# Mutating an antibody Fv against a bacterial DUF2922 protein

The target is a bacterial DUF2922 domain-containing protein: MFMVIIKWKDGTSSSMNLSIQHAPANPTEEDFKDLLTMTKAVVDTALNDGSFPGRSKKDLDTIEIITTSAN

The starting Fv, with its heavy chain (HC) and light chain (LC) each numbered sequentially: VH: QVQLVESGPALVKPTQTLTLTCSFSGFSLTSPYIRVSWIRQPPGKALEWLALINWDDEKYYSSSLKTRLTISKDTSKSQVVLTMTNMDPVDTATYYCARMYFPYYQGQPLVDLWGRGTLVTVSS VL: QPVLTQPPSASGTPGQRVTISCSGSSSDLGYSYVSWYQQVPGTAPKLLIYGNDQRPSGVPDRFSGSKSATSASLAISGLQSEDEADYYCAAFKYSDEPHLVFGGGTKLTVL

Predicted starting complex, target first:
């Protein structure tokens, strides 16, 4: 499972989950580009569907993708 | 009732420009979960994706056909328009308008609704 | 041109289980989710499976899907004559430019 950390310009942060069922064992450069662009699409959707009340794209500072440990 | 209906059918001559209109009802292009796409299928052949337009007016095109395609939307008319220039007999196909749904946590759109399709014939 | 490879045909008898594969290189499926579409001859395709293994409302549970890093599979258990159709896998890729890729299609014949 991947967690997306959204850091806002005011120094606060939010998080959301990204569902990944089968990650490649040896990700290629293309795989990482896919993951990054997919994550941007998810965040853009969340900024426009009311998931982060009072937030818009202008409030966005950085986006981080964190892999959570899989057992 | 949710549906998409393509204009046509059409008969075009080689080198002419094709314009197809998708008229839809029961959903809005202002939703961030919705995209509209055009997909074609030559007779007896596989499905081929052509173009996609997002709610925020971002547009994406098949890399092999990019120079020939333009997609646009008119949200007030509930329409999406595809224009394809320099038509050739190999472009003869059924053209589908399709709704794509963007599942929030998966981050990848899928086609959840297809129009009935419209036959476009390019004379030889 | 992106390619997802499917067998061109498959067959089975009523009541059997049939599987249809969809494969690409490891980079072609990577993080992608796979969807499956059923097309009865003379009709538009319809969504059969999305998110690798999710069935939309109205799709019987005898249809199931799975995905690994480089391949996906559609399984049809309890095969019925109305399952005779063309089946397409698809994946959305973001690399280079966002685009939807279809497999070449599999013609399923029910004997």
């Amino acid at each position: 499972m991947f967690m997306v950390i959204i850091k806002w310009k005011d120094g606060t942060s939010s998080s959301m989950n990204l569902s990944i069922q089968h990650a490649p064992a040896n990700p290629t450069e293309e795989d990482f580009k896919d993951l990054l662009t997919m994550t941007k699409a998810v965040v853009d959707t969340a900024l426009n569907d009311g998931s982060f009340p009072g937030r818009s794209k202008k409030d966005l500072d950085t986006i981080e993708i964190i892999t959570t440990s899989a057992n | 009732q949710v549906q998409l209906v393509e204009s046509g059918p059409a008969l075009v001559k080689p080198t002419q420009t094709l314009t197809l209109t998708c008229s839809f009802s029961g959903f809005s292009l202002t939703s961030p979960y919705i995209r509209v796409s055009w997909i074609r299928q030559p007779p007896g052949k596989a499905l081929e994706w052509l173009a996609l337009i997002n709610w925020d007016d971002e547009k994406y095109y098949s890399s092999s056909l990019k120079t020939r395609l333009t997609i646009s939307k008119d949200t007030s008319k509930s329409q999406v328009v595809l224009t394809m220039t320099n038509m050739d007999p190999v472009d003869t196909a059924t053209y589908y308008c399709a709704r794509m749904y963007f599942p929030y946590y998966q981050g990848q759109p899928l086609v959840d609704l297809w129009g009935r399709g419209t036959l476009v014939t390019v004379s030889s | 041109q992106p390619v997802l490879t499917q067998p061109p045909s498959a067959s089975g008898t009523p009541g059997q289980r049939v599987t249809i594969s969809c494969s690409g290189s490891s980079s072609d499926l990577g993080y992608s989710y796979v969807s499956w579409y059923q097309q009865v001859p003379g009709t538009a395709p319809k969504l059969l499976i999305y998110g690798n293994d999710q069935r939309p409302s109205g799709v019987p549970d005898r249809f199931s899907g799975s995905k690994s890093a480089t391949s996906a599979s559609l399984a049809i258990s309890g095969l019925q004559s109305e399952d005779e159709a063309d089946y397409y896998c698809a994946a959305f890729k973001y690399s280079d430019e966002p685009h939807l890729v279809f497999g070449g299609g599999t013609k399923l014949t029910v004997l």

Every structure and effect on binding here comes from a prediction model's assessment of the interface, not from measurement.

## Step 1

Problem: HC Tyr104 lies against target Met16 and Ala46 and hydrogen-bonds to Ser51, while HC Tyr105 pairs backbones with target Ser19. What does HC Tyr104Lys/Tyr105Asp do?

Solution: The design ranks higher and becomes the running best. Lysine keeps those contacts, reaches target Thr45 and forms a salt bridge with Asp49; aspartate preserves the backbone bond. The new charge pair probably helps, though the mutations are not tested separately.

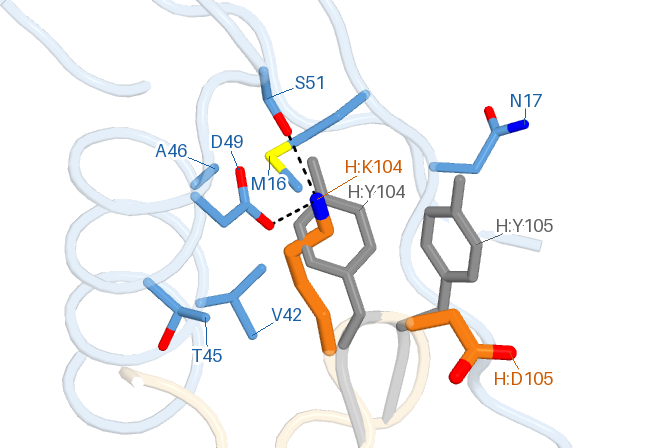
HC Tyr104Lys/Tyr105Asp, old side chains gray and new ones orange, with target residues including Met16, Asp49 and Ser51 in blue. The close-ups each come from a single predicted structure, whose polar contacts are dashed; the text goes by what most predictions agree on, which may be fewer bonds.

## Step 2

Problem: HC Lys104 pairs with target Asp49, and LC Tyr31 nestles among target Ile20, Ala23, Pro24, Asp31 and Leu35. How does HC Lys104Phe/LC Tyr31Phe fare?

Solution: It ranks lower. LC Phe31 adds target Phe2 and Pro27, but HC Phe104 cannot bond to target Asp49 or Ser51. Those polar losses may outweigh the extra packing.

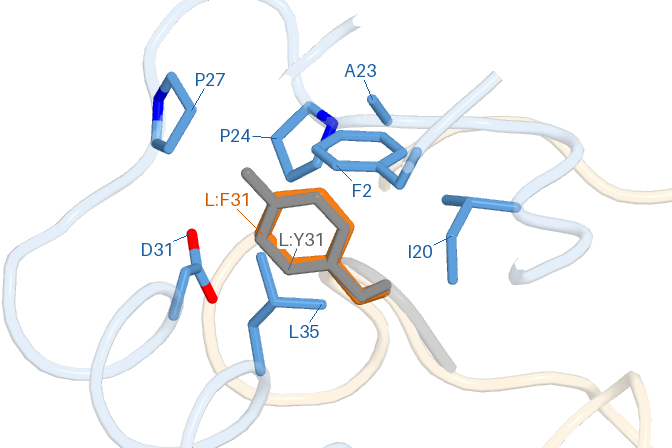
LC Tyr31Phe among target residues including Phe2, Ile20, Pro27 and Leu35.

## Step 3

Problem: HC Tyr33 touches target Thr45 and hydrogen-bonds to Asp49; LC Tyr94 covers target Asp34, Thr37, Met38 and Ala41. What follows from HC Tyr33Phe/LC Tyr94Trp?

Solution: The ranking hardly moves, and the running best stays. Phenylalanine keeps the packing without the hydrogen bond, and tryptophan covers the same stretch of helix. The rings may matter more than the hydroxyls here.

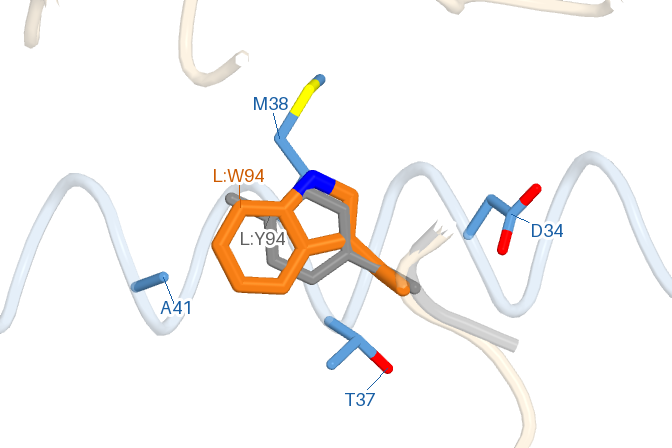
LC Tyr94Trp beside target Asp34, Thr37, Met38 and Ala41.

## Step 4

Problem: LC Tyr94 meets target Asp34 through both packing and a backbone hydrogen bond. What happens with LC Tyr94Phe alone?

Solution: The modelled interaction gets weaker. The backbone bond survives, but packing against target Asp34 goes, and HC Lys104 loses target Met16 and Thr45. Tyrosine and tryptophan both pack against that aspartate, so reach may explain the difference in this background.

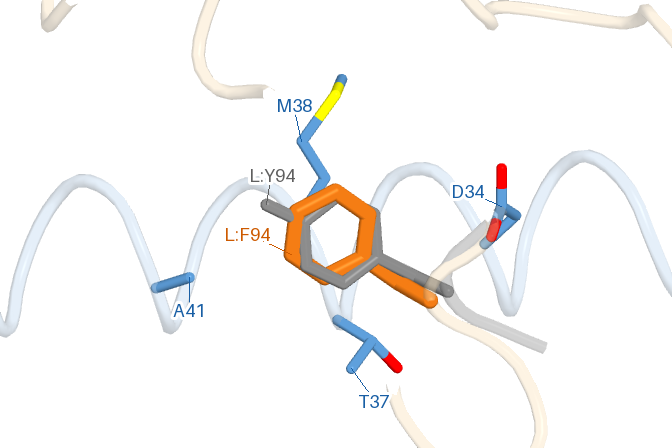
LC Tyr94Phe with target Asp34, Thr37, Met38 and Ala41.

## Step 5

Problem: HC Pro103, in CDR-H3, makes no lasting contact with the target. Does HC Pro103Ile matter?

Solution: The modelled interface improves, and the mutation is carried forward. Isoleucine makes no lasting contact either, so contacts do not explain the gain. Removing proline's backbone constraint might let the neighbouring residues settle better.

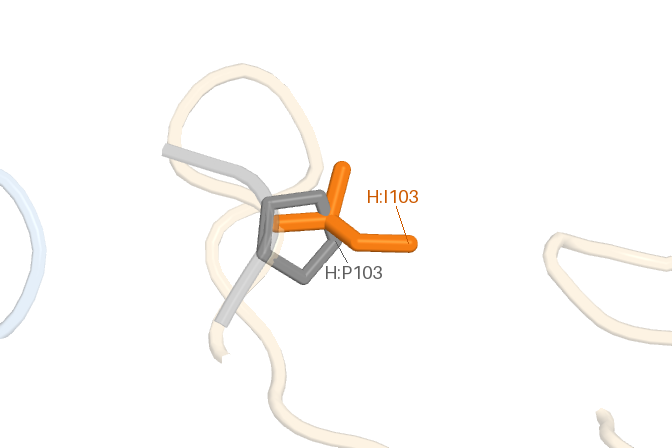
HC Pro103Ile, with no target residue near enough to draw.

## Step 6

Problem: HC Thr30 has no regular partner, HC Pro32 rests on target Thr45, Asn48 and Asp49, and HC Lys104 bonds to target Asp49 and Ser51. What about HC Thr30Ser/Pro32Ser/Lys104Phe?

Solution: This is a far poorer predicted binder. HC Ser32 hydrogen-bonds to target Asn48, but HC positions 32, 33 and 104 all lose contacts with target Asp49. As in step 2, giving up the salt bridge is a plausible contributor.

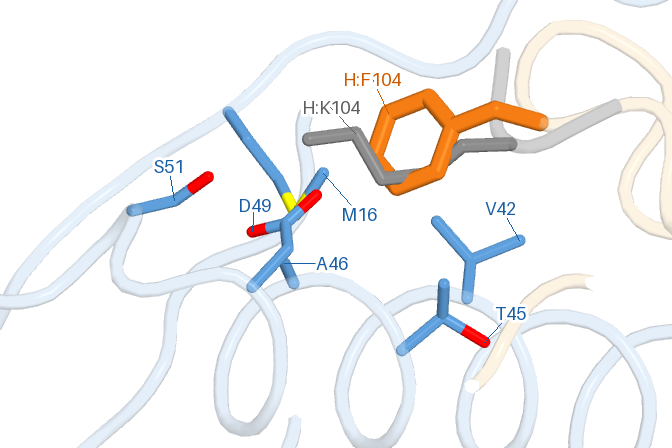
HC Lys104Phe near target Met16, Val42, Thr45, Ala46, Asp49 and Ser51.

## Step 7

Problem: HC Trp55 leans on target Asn48, LC Gly51 grazes target Gln21, and LC Ser95 hydrogen-bonds to target Glu30 and Asp34. Where does HC Trp55Asp/LC Gly51Pro/LC Ser95Pro rank?

Solution: It ranks far lower. Aspartate only brushes target Asn48, and LC Pro95, lacking both a hydroxyl and a backbone NH, loses serine's bonds. Either loss could contribute, as could loop strain from the prolines.

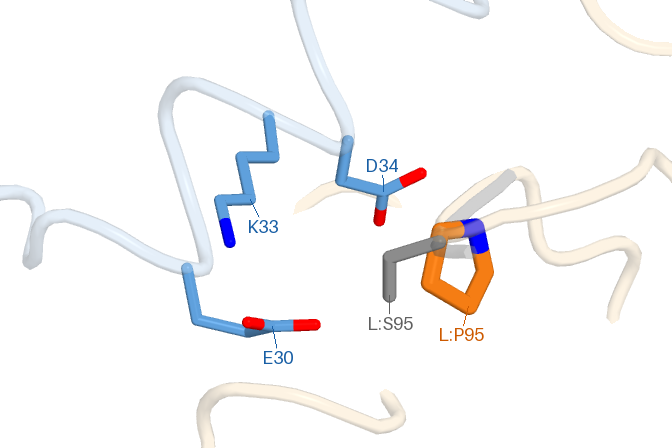
LC Ser95Pro facing target Glu30, Lys33 and Asp34.

## Step 8

Problem: HC Pro32 and HC Trp55 both touch target Asn48, while HC Phe102 sits on target Ala41, Val42 and Thr45. What comes of HC Pro32Tyr/Trp55Asn/Phe102Leu?

Solution: The modelled interface deteriorates sharply. Tyrosine reaches target Asp44, but asparagine finds no stable partner and leucine only skims target Thr45. Removing two broad aromatic surfaces from this helix probably costs more than the new ring supplies.

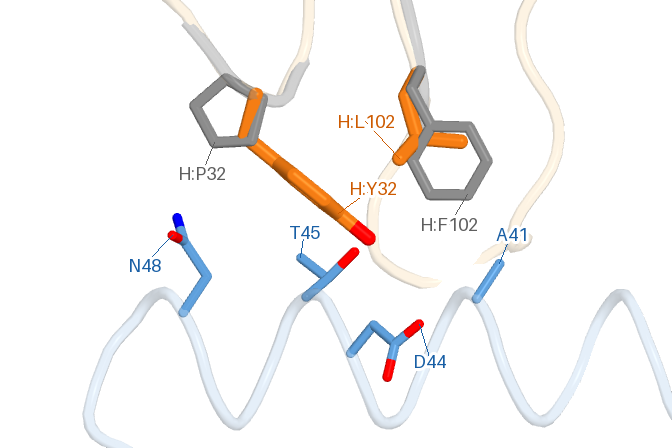
HC Pro32Tyr/Phe102Leu with target Ala41, Asp44, Thr45 and Asn48, the old binder overlaid on the new pose.

## Step 9

Problem: HC Lys104 bridges to target Asp49, LC Gly30 lightly touches target His22, Pro24 and Asp31, and LC Tyr94 lines the helix around target Met38. What does HC Lys104Ile/LC Gly30Ser/LC Tyr94Lys bring?

Solution: By the model, it is far less likely to bind. The complex cannot be placed reliably, so its contacts are unknown. Removing a charge partner and an aromatic contact together may be too much.

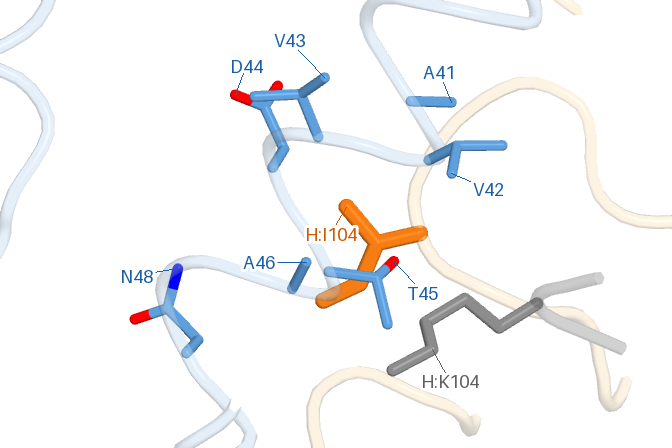
HC Lys104Ile overlaid on the earlier design's pose, with target Ala41 through Ala46 and Asn48.

## Step 10

Problem: HC Arg35, in CDR-H1, only just reaches target Thr45. What is the effect of HC Arg35Gly?

Solution: The modelled interaction gets much weaker. Glycine makes no regular contact, and HC Pro32 loses its packing against target Thr45, Asn48 and Asp49. Arginine probably supports the loop that presents this proline.

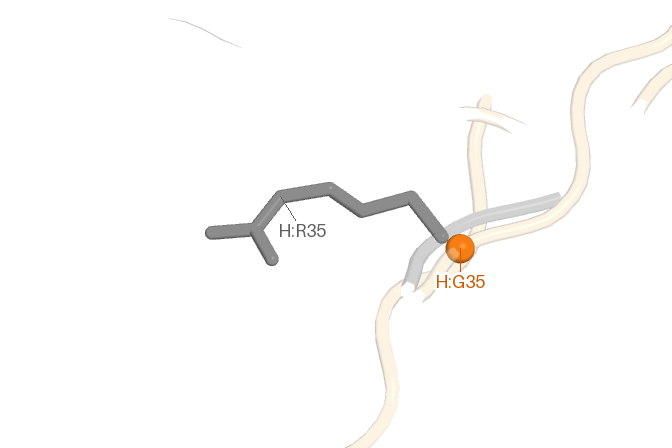
HC Arg35Gly, the old binder overlaid on the new pose, with no target residue near enough to draw.

## Step 11

Problem: HC Asp105 pairs backbones with target Ser19, and LC Ser26 brushes target Asp31. How does HC Asp105Leu/LC Ser26Tyr compare?

Solution: It ranks about level and is not kept. Leucine retains the backbone bond and packs against target Asn17 and Ser19, the new tyrosine finds no partner, and LC Tyr31 loses target Phe2. A backbone interaction plausibly tolerates quite different side chains.

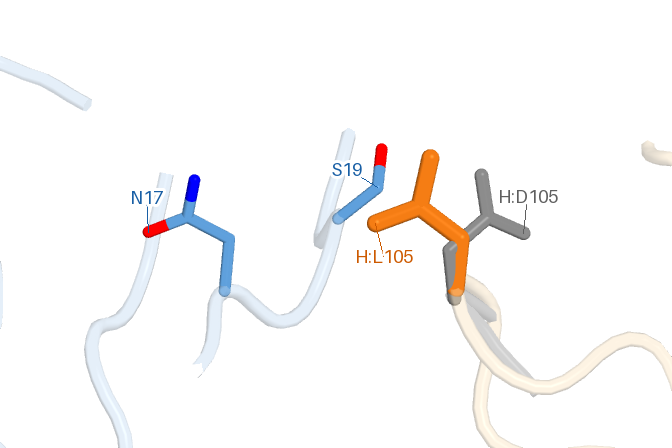
HC Asp105Leu next to target Asn17 and Ser19.

## Step 12

Problem: HC Lys104 bonds to target Asp49 and Ser51, and HC Asp105 to target Ser19. What results from HC Lys104Asn/Asp105Pro?

Solution: The design ranks much lower. Asparagine hydrogen-bonds to the backbone of target Val42 in place of lysine's bonds, while proline keeps the backbone pairing. LC Tyr33 also loses its bond to target Ser19. The missing charge is a likely cause, though proline may distort the loop too.

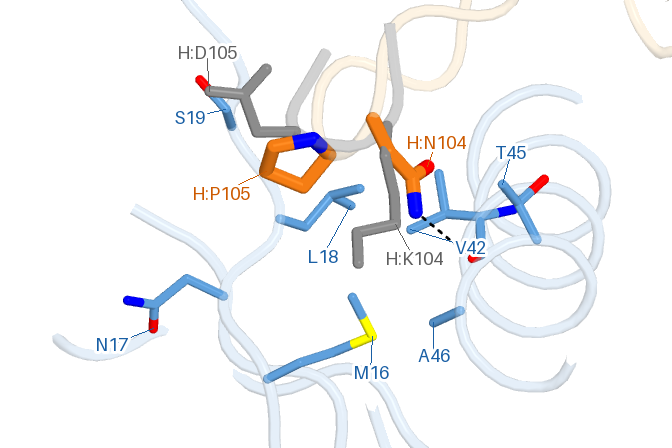
HC Lys104Asn/Asp105Pro with target residues including Met16, Ser19, Val42 and Thr45.

## Step 13

Problem: HC Pro109 and LC Asp28 have no consistent target contact; LC Tyr94 spans target Asp34 to Ala41. What happens with HC Pro109Leu/LC Asp28Asn/LC Tyr94Phe?

Solution: It is a better predicted binder, and all three mutations enter the running best. Phenylalanine loses target Asp34, leucine has no partner, and asparagine grazes target Pro24 and Asp31. LC Lys93 gains a salt bridge to target Glu30 as LC Ser95 loses its bond there.

Since LC Tyr94Phe alone ranks lower in step 4, its companions or the changed background probably account for the gain, perhaps partly by removing negative charge near an acidic patch.

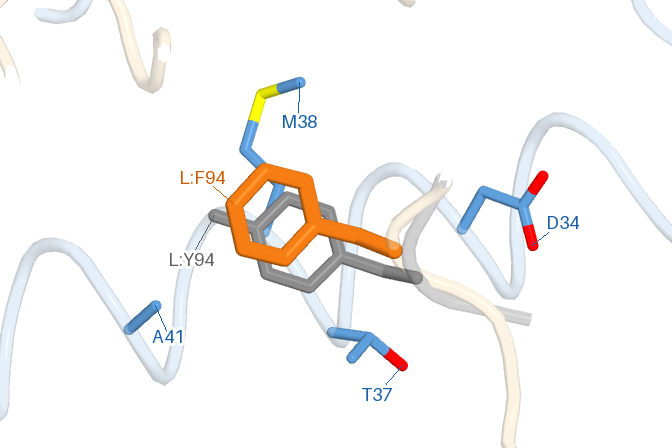
LC Tyr94Phe against target Asp34, Thr37, Met38 and Ala41.

## Step 14

Problem: HC Gly107 skims target Leu18, Met38 and Val42, and LC Phe94 rests on target Thr37, Met38 and Ala41. How does HC Gly107Ile/LC Phe94Ile fare?

Solution: The modelled interface deteriorates greatly. HC Ile107 packs against target Leu18, Ile20, Met38 and Val42, but LC Ile94 loses target Ala41, and the bridge to target Glu30 disappears. The loop may need glycine's flexibility, the helix may favor a ring, or both.

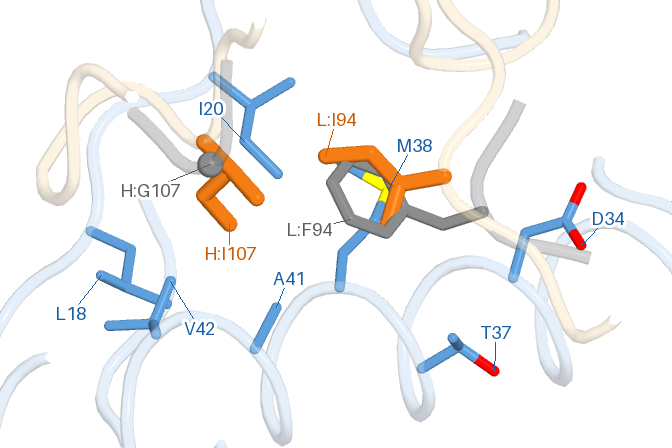
HC Gly107Ile/LC Phe94Ile with target residues including Leu18, Ile20, Met38 and Ala41.

## Step 15

Problem: LC Asp53, in CDR-L2, makes glancing contact with target Gln21 and His22. What does LC Asp53Gln change?

Solution: Predicted binding is about the same, so the running best stands. Glutamine hydrogen-bonds to target Gln21, but such a peripheral bond may do little more than replace one to water.

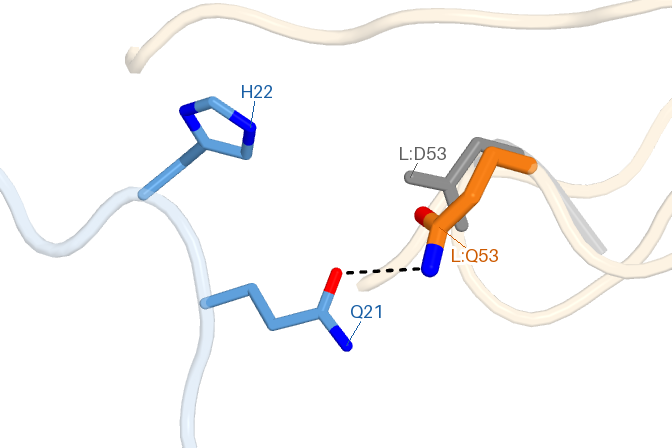
LC Asp53Gln beside target Gln21 and His22.

## Step 16

Problem: LC Asp53 lies at the edge of target Gln21 and His22, and LC Pro98 brushes target Thr37. What about LC Asp53Gly/Pro98Tyr?

Solution: The ranking is essentially unchanged, and neither mutation is kept. Glycine has no lasting contact, and tyrosine only grazes target Thr37 and Ala41. Both positions appear marginal to the interface.

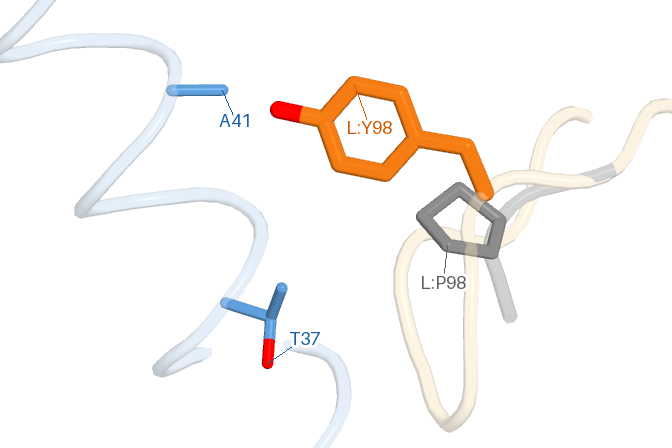
LC Pro98Tyr near target Thr37 and Ala41.

## Step 17

Problem: LC Asn52 sits against target His22. Does lengthening it through LC Asn52Gln make a difference?

Solution: The modelled interaction holds roughly steady, leaving the running best in place. Glutamine touches target Gln21 and hydrogen-bonds to His22, suggesting that this polar loop accepts either amide.

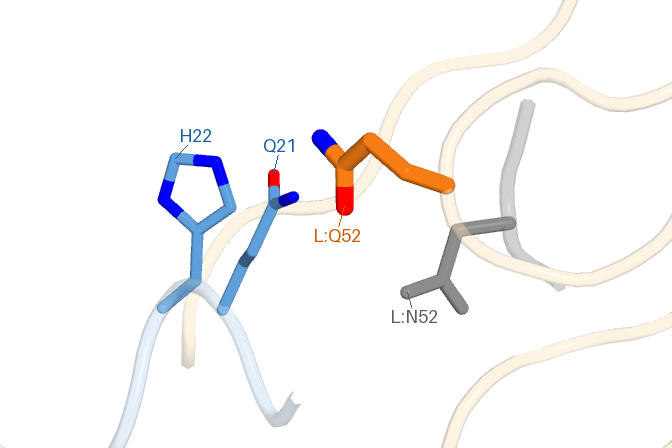
LC Asn52Gln with target Gln21 and His22, the old binder overlaid on the new pose.

## Step 18

Problem: HC Phe102 covers target Ala41, Val42 and Thr45, and LC Phe94 covers target Thr37, Met38 and Ala41. Where does HC Phe102Tyr/LC Phe94Met land?

Solution: It is a much poorer predicted binder. Tyrosine hydrogen-bonds to the backbone of target Val42 but leaves Ala41, while methionine keeps its predecessor's partners. A hydroxyl may disturb this largely nonpolar patch, and a flexible chain may replace a ring poorly.

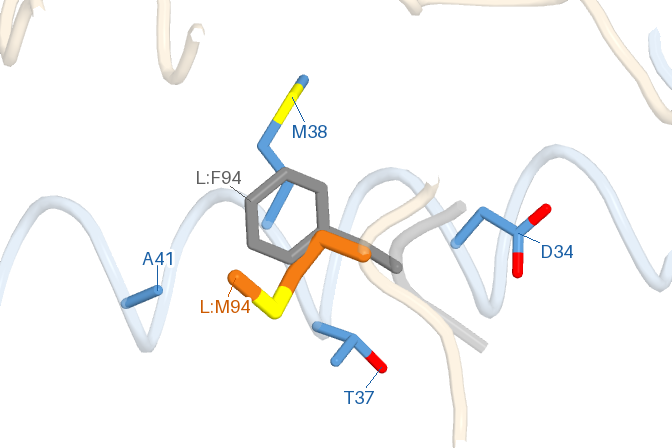
LC Phe94Met alongside target Asp34, Thr37, Met38 and Ala41.

## What the predictions favor

The overall best comes from step 13 and ranks far higher than the start. It carries HC Pro103Ile/Tyr104Lys/Tyr105Asp/Pro109Leu and LC Asp28Asn/Tyr94Phe, and its interface is confidently predicted.

Its sequence: VH: QVQLVESGPALVKPTQTLTLTCSFSGFSLTSPYIRVSWIRQPPGKALEWLALINWDDEKYYSSSLKTRLTISKDTSKSQVVLTMTNMDPVDTATYYCARMYFIKDQGQLLVDLWGRGTLVTVSS VL: QPVLTQPPSASGTPGQRVTISCSGSSSNLGYSYVSWYQQVPGTAPKLLIYGNDQRPSGVPDRFSGSKSATSASLAISGLQSEDEADYYCAAFKFSDEPHLVFGGGTKLTVL

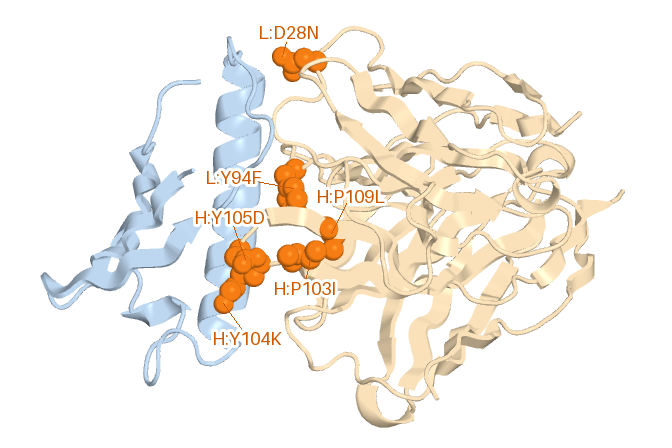
The final complex, target pale blue and binder pale orange, with side chains that differ from the start as orange spheres.

The predictions favor aromatic packing flanked by positive charges. HC Phe102 and a ring at LC 94 cover the target helix from Thr37 to Thr45, while LC Tyr31 occupies the patch around target Ile20 and Leu35. HC Lys104 meets target Asp49 at one end, and LC Lys93 meets target Glu30 and Asp34 at the other.

They also favor keeping HC Pro32 and HC Trp55 against target Asn48, with HC Arg35 and HC Ile103 as probable supports of loop shape. HC 105, LC 52 and LC 53 tolerate some variety, but extra contacts there bring no clear predicted gain.

The changes to avoid are glycine at HC 35 and, judging only from combined mutations, replacing HC Lys104 or HC Phe102 or putting a nonaromatic side chain at LC 94.